Designing a minibinder against a Cro/C1-type helix-turn-helix protein

The target, a Cro/C1-type helix-turn-helix DNA-binding protein from Flavobacteriales, or possibly one domain of it: MDKLSKSICSYIAQNWIEESKSQRSFALDHAIDEKTVRRIKSDPDYIISLVTLKKICDARNIRLSEFLELLGY

The starting binder, 81 residues long: SSAEAIKSYANFVDGYKKKIAKAGKAGDKDKALKIFLKLLDSPEFAKHVKAVAAVVPDDDDDPNSPANIPVEEVESLVNAQ

Predicted structure:
Amino acid sequence: MDKLSKSICSYIAQNWIEESKSQRSFALDHAIDEKTVRRIKSDPDYIISLVTLKKICDARNIRLSEFLELLGY
Amino acid sequence: SSAEAIKSYANFVDGYKKKIAKAGKAGDKDKALKIFLKLLDSPEFAKHVKAVAAVVPDDDDDPNSPANIPVEEVESLVNAQ
């Protein structure tokens, strides 16, 4: 169950945060706090919320169901 | 008001949680998953998220706030036994 949050955060970190100019620019571009970006990238115990994931996916123009399919759901 | 937006969001999510849990406990995981994905893609969910985001900081520190409901809290109900 924390497996889903780890899969989500790992995907976001490896595929979207790593390609960003900075953690601050990623935060601004996705309408989330820079603290949250650090947690997604670096906190193995971070549990992502529905609201935060929705904000990130909206900024990426991907439906949440499509995103979960990428992860194997 | 901010309390009304958060409460409305919490009630909306809770309604889906009950439906997902019912299907999961019945062993119908395909139905439970479909309901979960319907929640995530629904226009109603999108409207609630916008309303909550407008009245609460983008990452609220209150772990008991409905604004912080984790994805896994709802997803775990798909596999309820």

The site includes a hydrophobic stretch around target L50, V51, L64 and L68, the target loop from Y46 to S49, and polar patches near target D33 and R63. The binder meets it with four helices and a long loop. Each step makes one replacement in the incumbent, the best design so far. All structures, and whether binding rises or falls, are computed predictions that no measurement has checked.

1. V71→I enlarges a helix 4 valine that lies against target I48, S49, L50 and L53, with a backbone hydrogen bond to I48. The modelled interaction is about the same, and the incumbent stays. Isoleucine keeps that bond and touches target L4, I8 and L50, apparently an even exchange of packing partners.

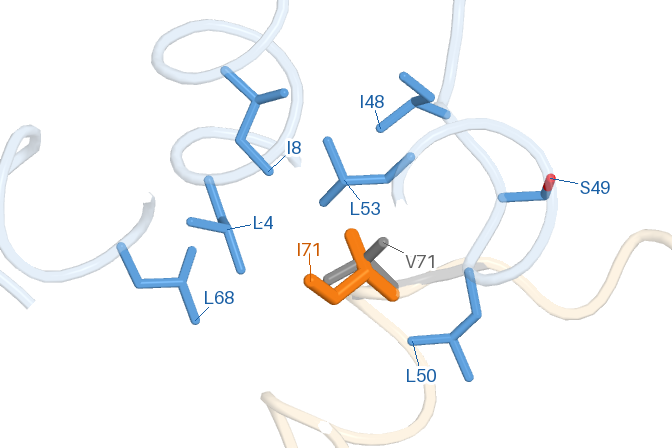
V71→I, with the old side chain gray, the new one orange, and target residues including L4, I8, I48 and L50 blue. Dashes in these pictures mark polar contacts in a single prediction; the discussion ignores those that don't recur across predictions.

2. E75→L removes the charge from a helix 4 position resting on target L4. Predicted binding holds level, so glutamate stays. Leucine reaches target Y73 as well as L4, but the added contact brings no evident benefit.

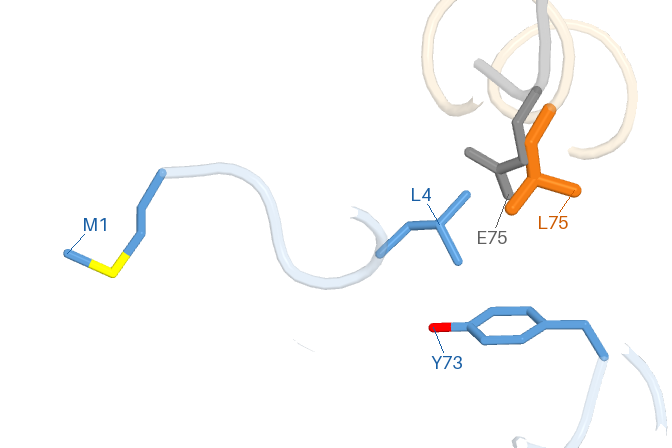
E75→L beside target M1, L4 and Y73.

3. F45→M replaces a helix 3 ring seated among target L50, K54 and L64. The modelled interaction gets weaker, and the replacement is dropped. Methionine retains only target L50, which suggests that a slim, flexible chain cannot span this patch as the broad ring does.

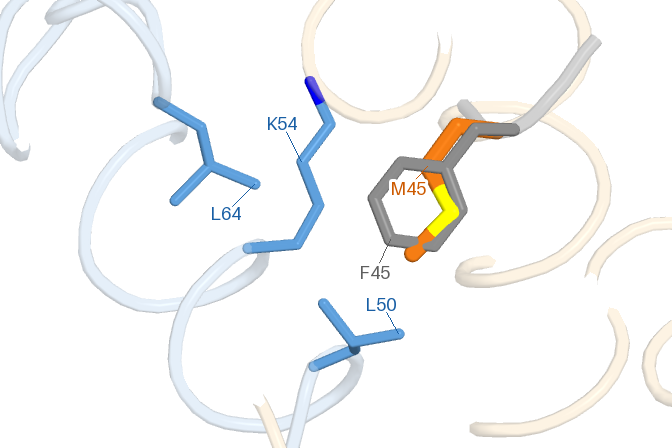
F45→M with target L50, K54 and L64.

4. D30→K reverses a charge in helix 2, where the aspartate has no lasting contact with the target. Little changes in the prediction, and the incumbent stands. Lysine finds no steady partner either, probably because the position is too far from the target.

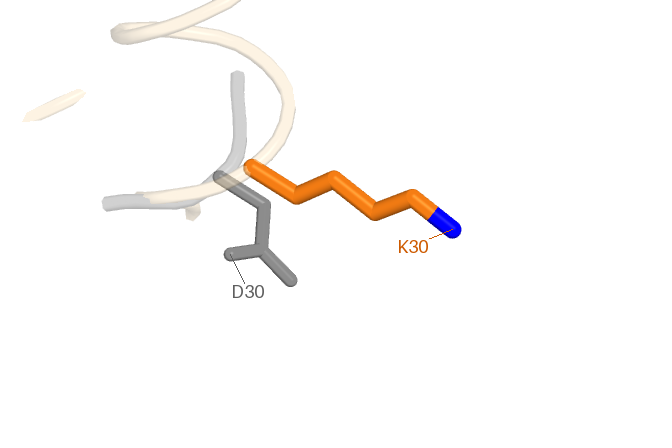
D30→K, with no target residue near enough to draw.

5. D61→L puts a hydrophobic side chain in the binder's loop, where aspartate only grazes target K35. The modelled interaction gets stronger, and this design becomes the incumbent. Leucine settles against target D33, K35 and T36. Nearby, binder D59 moves its hydrogen bond from target T36 to S49, and binder D60 gains packing and a hydrogen bond with target Y46. The gain may come from the leucine's packing, from less negative charge near target D33, or from these rearranged loop contacts.

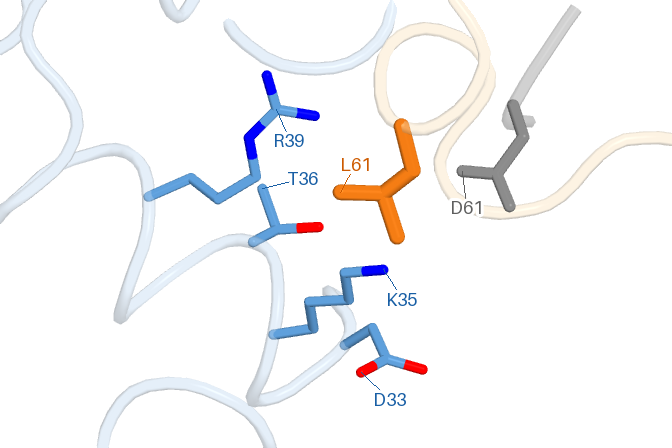
D61→L with target D33, K35, T36 and R39, the old binder laid onto the new pose.

6. Y9→R exchanges a helix 1 tyrosine lying on target V51 for a charged residue. The result is a much weaker modelled interaction, so tyrosine stays. Arginine makes no steady contact, and binder V13 loses target L50. New contacts elsewhere, including binder V52 on target V51, do not compensate. A flat ring probably covers this nonpolar spot better than a mobile, charged chain.

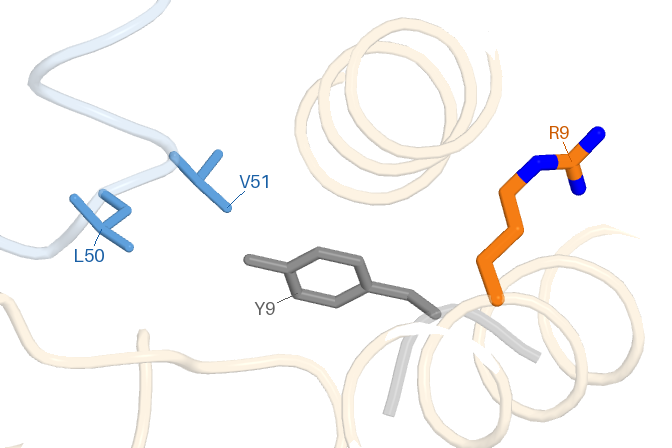
Y9→R near target L50 and V51.

7. A46→S adds a hydroxyl to a helix 3 alanine that just brushes target K54. The modelled interaction is essentially unchanged, and alanine is retained. Serine touches the lysine just as lightly, so its hydroxyl seems to find nothing useful to do.

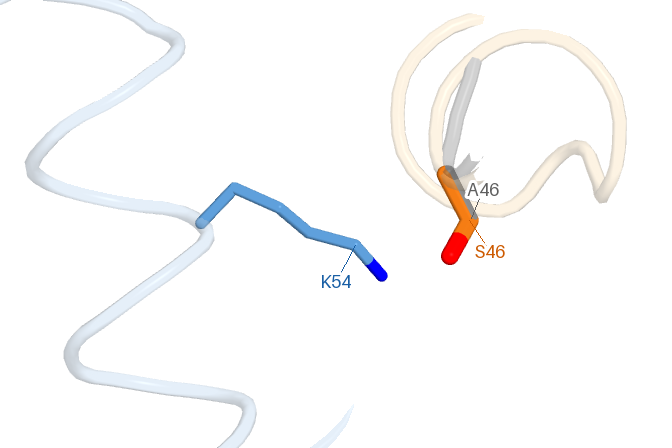
A46→S next to target K54.

8. E72→Q neutralizes a helix 4 glutamate that hydrogen-bonds to the backbone of target L4 and S5 and leans on target I47. With predicted binding about equal, the incumbent remains. Glutamine instead contacts target M1 and D2, bonding to the M1 backbone. The start of the target chain appears to offer interchangeable polar partners.

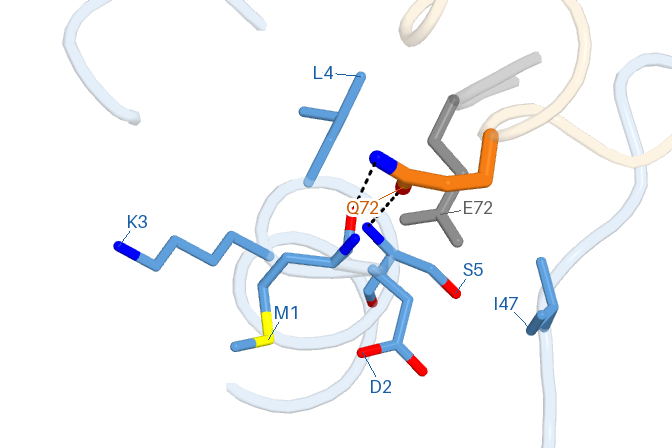
E72→Q with target M1 through S5 and I47.

9. V71→G removes the side chain from a residue now nestled among target I8, I48, S49, L50 and L53 and backbone-bonded to I48. The modelled interaction gets far weaker, and glycine is discarded. It merely skims target L4, the backbone bond is gone, and the binder shifts, losing loop hydrogen bonds to target S49 and Y46. Since isoleucine is tolerated, hydrophobic bulk here probably anchors the pose.

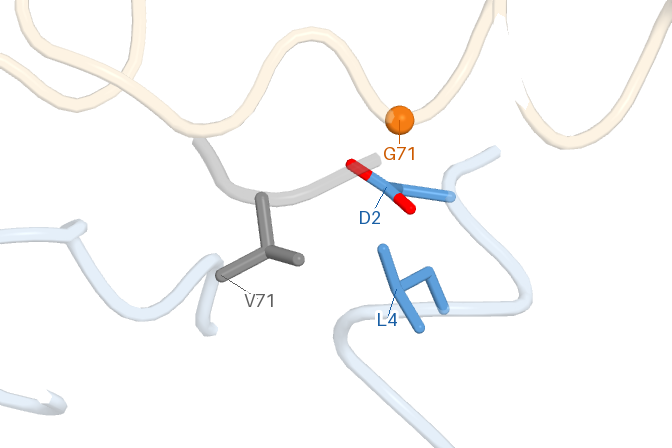
V71→G with target D2 and L4, the old binder superimposed on the new pose.

10. D60→L replaces a loop aspartate that hydrogen-bonds to target Y46, S49 and T52 and fits against the first two. This weakens the modelled interaction, so aspartate stays. Leucine holds no steady contact, and binder D59 also loses its bond to target S49. The likely reason is that this cluster of hydroxyls needs a hydrogen-bond acceptor, which a leucine side chain cannot supply.

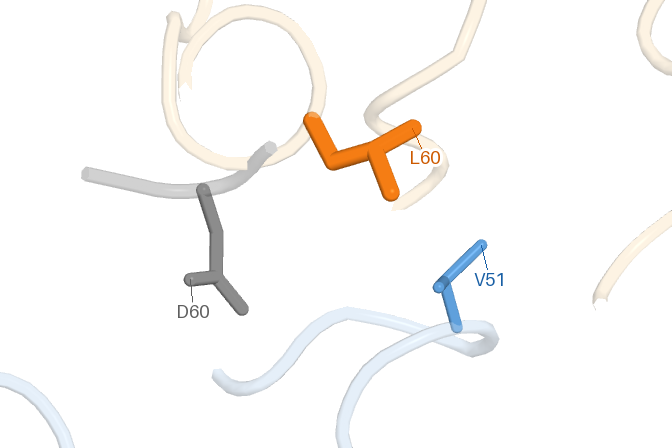
D60→L with target V51, the old binder overlaid on the new pose.

11. L40→Y places a large aromatic residue in helix 2, where leucine touches target L64. The modelled interaction comes out about even, and leucine is kept. Tyrosine contacts target L50, L53, K54 and L64 and bonds to the backbone of L50 and K54. However, binder D41 loses its hydrogen bonds to target S65, so gains and losses may cancel.

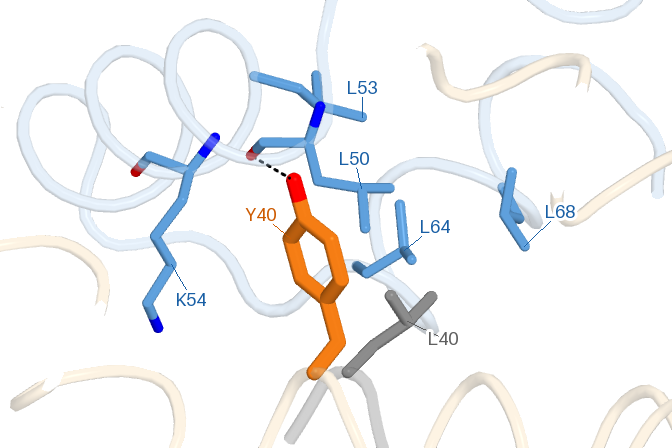
L40→Y among target L50, L53, K54, L64 and L68.

12. F45→M is now made in the incumbent carrying L61, where the ring still meets target L50, K54 and L64. Again the modelled interaction gets weaker, and phenylalanine stays. Methionine reaches only target L50, supporting the idea that the ring's breadth matters with either version of the loop.

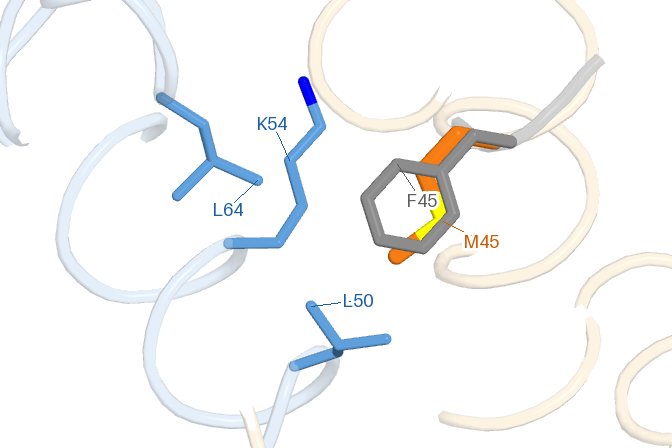
F45→M alongside target L50, K54 and L64.

13. E75→K reverses the charge of the glutamate resting on target L4. Predicted binding hardly moves, leaving the incumbent in place. Like leucine earlier, lysine touches target L4 and Y73. Negative, neutral and positive residues fare alike, so charge seems unimportant here.

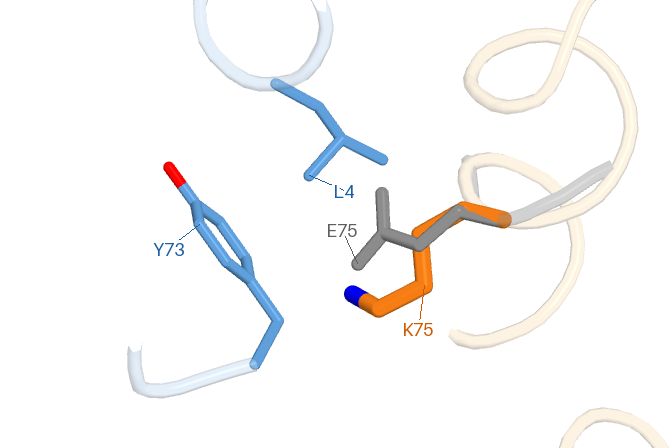
E75→K with target L4 and Y73.

14. I69→L moves the branch point of a loop residue that presses on target L50 and shares a backbone hydrogen bond with it. The modelled interaction becomes much weaker, and isoleucine is retained. Leucine keeps both interactions, so the local contacts do not explain the result. Elsewhere, some contacts form, while binder V13 leaves target L50 and loop bonds to target S49 and Y46 are lost. Isoleucine's branching close to the backbone may help set the loop's shape.

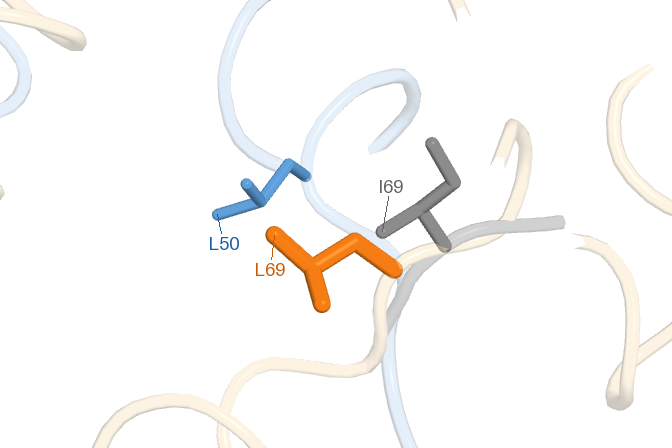
I69→L against target L50.

15. Y9→L puts a smaller, aliphatic residue in place of the tyrosine covering target V51. A far weaker modelled interaction follows, and the incumbent stands. Leucine scarcely reaches that valine, and binder V13, F36 and F45 lose target L50, L68 and L64, respectively. Taken with the arginine result, this suggests that the position needs the ring's size and shape, beyond simple hydrophobicity.

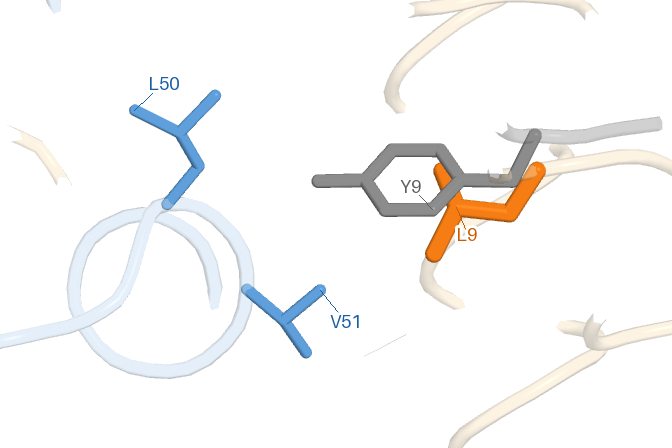
Y9→L near target L50 and V51.

16. L33→F enlarges a helix 2 leucine that has no stable contact with the target. The modelled interaction gets stronger, making this the new incumbent. Phenylalanine rests on target Y73, plausibly because the ring bridges a gap that leucine leaves open. Neighboring packing adjusts too: binder F36 moves from target L68 to L4, binder L37 takes up target L68, and binder V71 adds target L4.

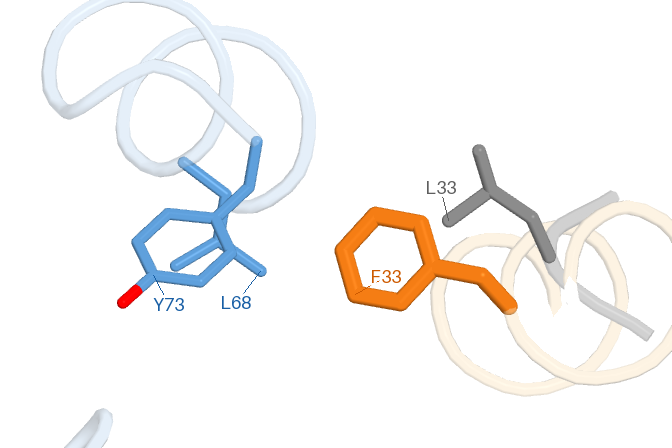
L33→F with target L68 and Y73.

The best design overall carries L33→F/D61→L. Its modelled interaction is much stronger than that of the starting binder, and its interface is predicted with confidence.

Its sequence: SSAEAIKSYANFVDGYKKKIAKAGKAGDKDKAFKIFLKLLDSPEFAKHVKAVAAVVPDDDLDPNSPANIPVEEVESLVNAQ

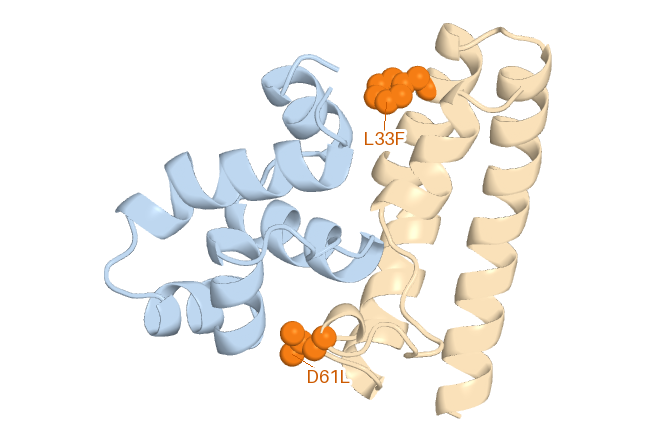
The final complex, with the target pale blue, the binder pale orange, and the side chains from L33→F/D61→L as orange spheres.

For this target, the predictions favor well-fitted hydrophobic residues around target L50 and V51: aromatic rings at binder positions 9 and 45, isoleucine at 69, and valine or isoleucine at 71. They also favor binder F33 against target Y73, and binder L61 across target D33, K35 and T36. Next door, binder position 60 does better as aspartate, accepting hydrogen bonds from target Y46, S49 and T52. Binder D41 forms a salt bridge with target R63 and bonds to target S65, though no step tests it directly.

The changes predicted to cost binding are replacing the rings at binder 9 or 45 with the non-aromatic chains tried, moving the branch at 69, stripping the side chain from 71, and putting leucine at 60. The replacements tried at binder 30, 40, 46, 72 and 75 make little predicted difference, even where they add contacts.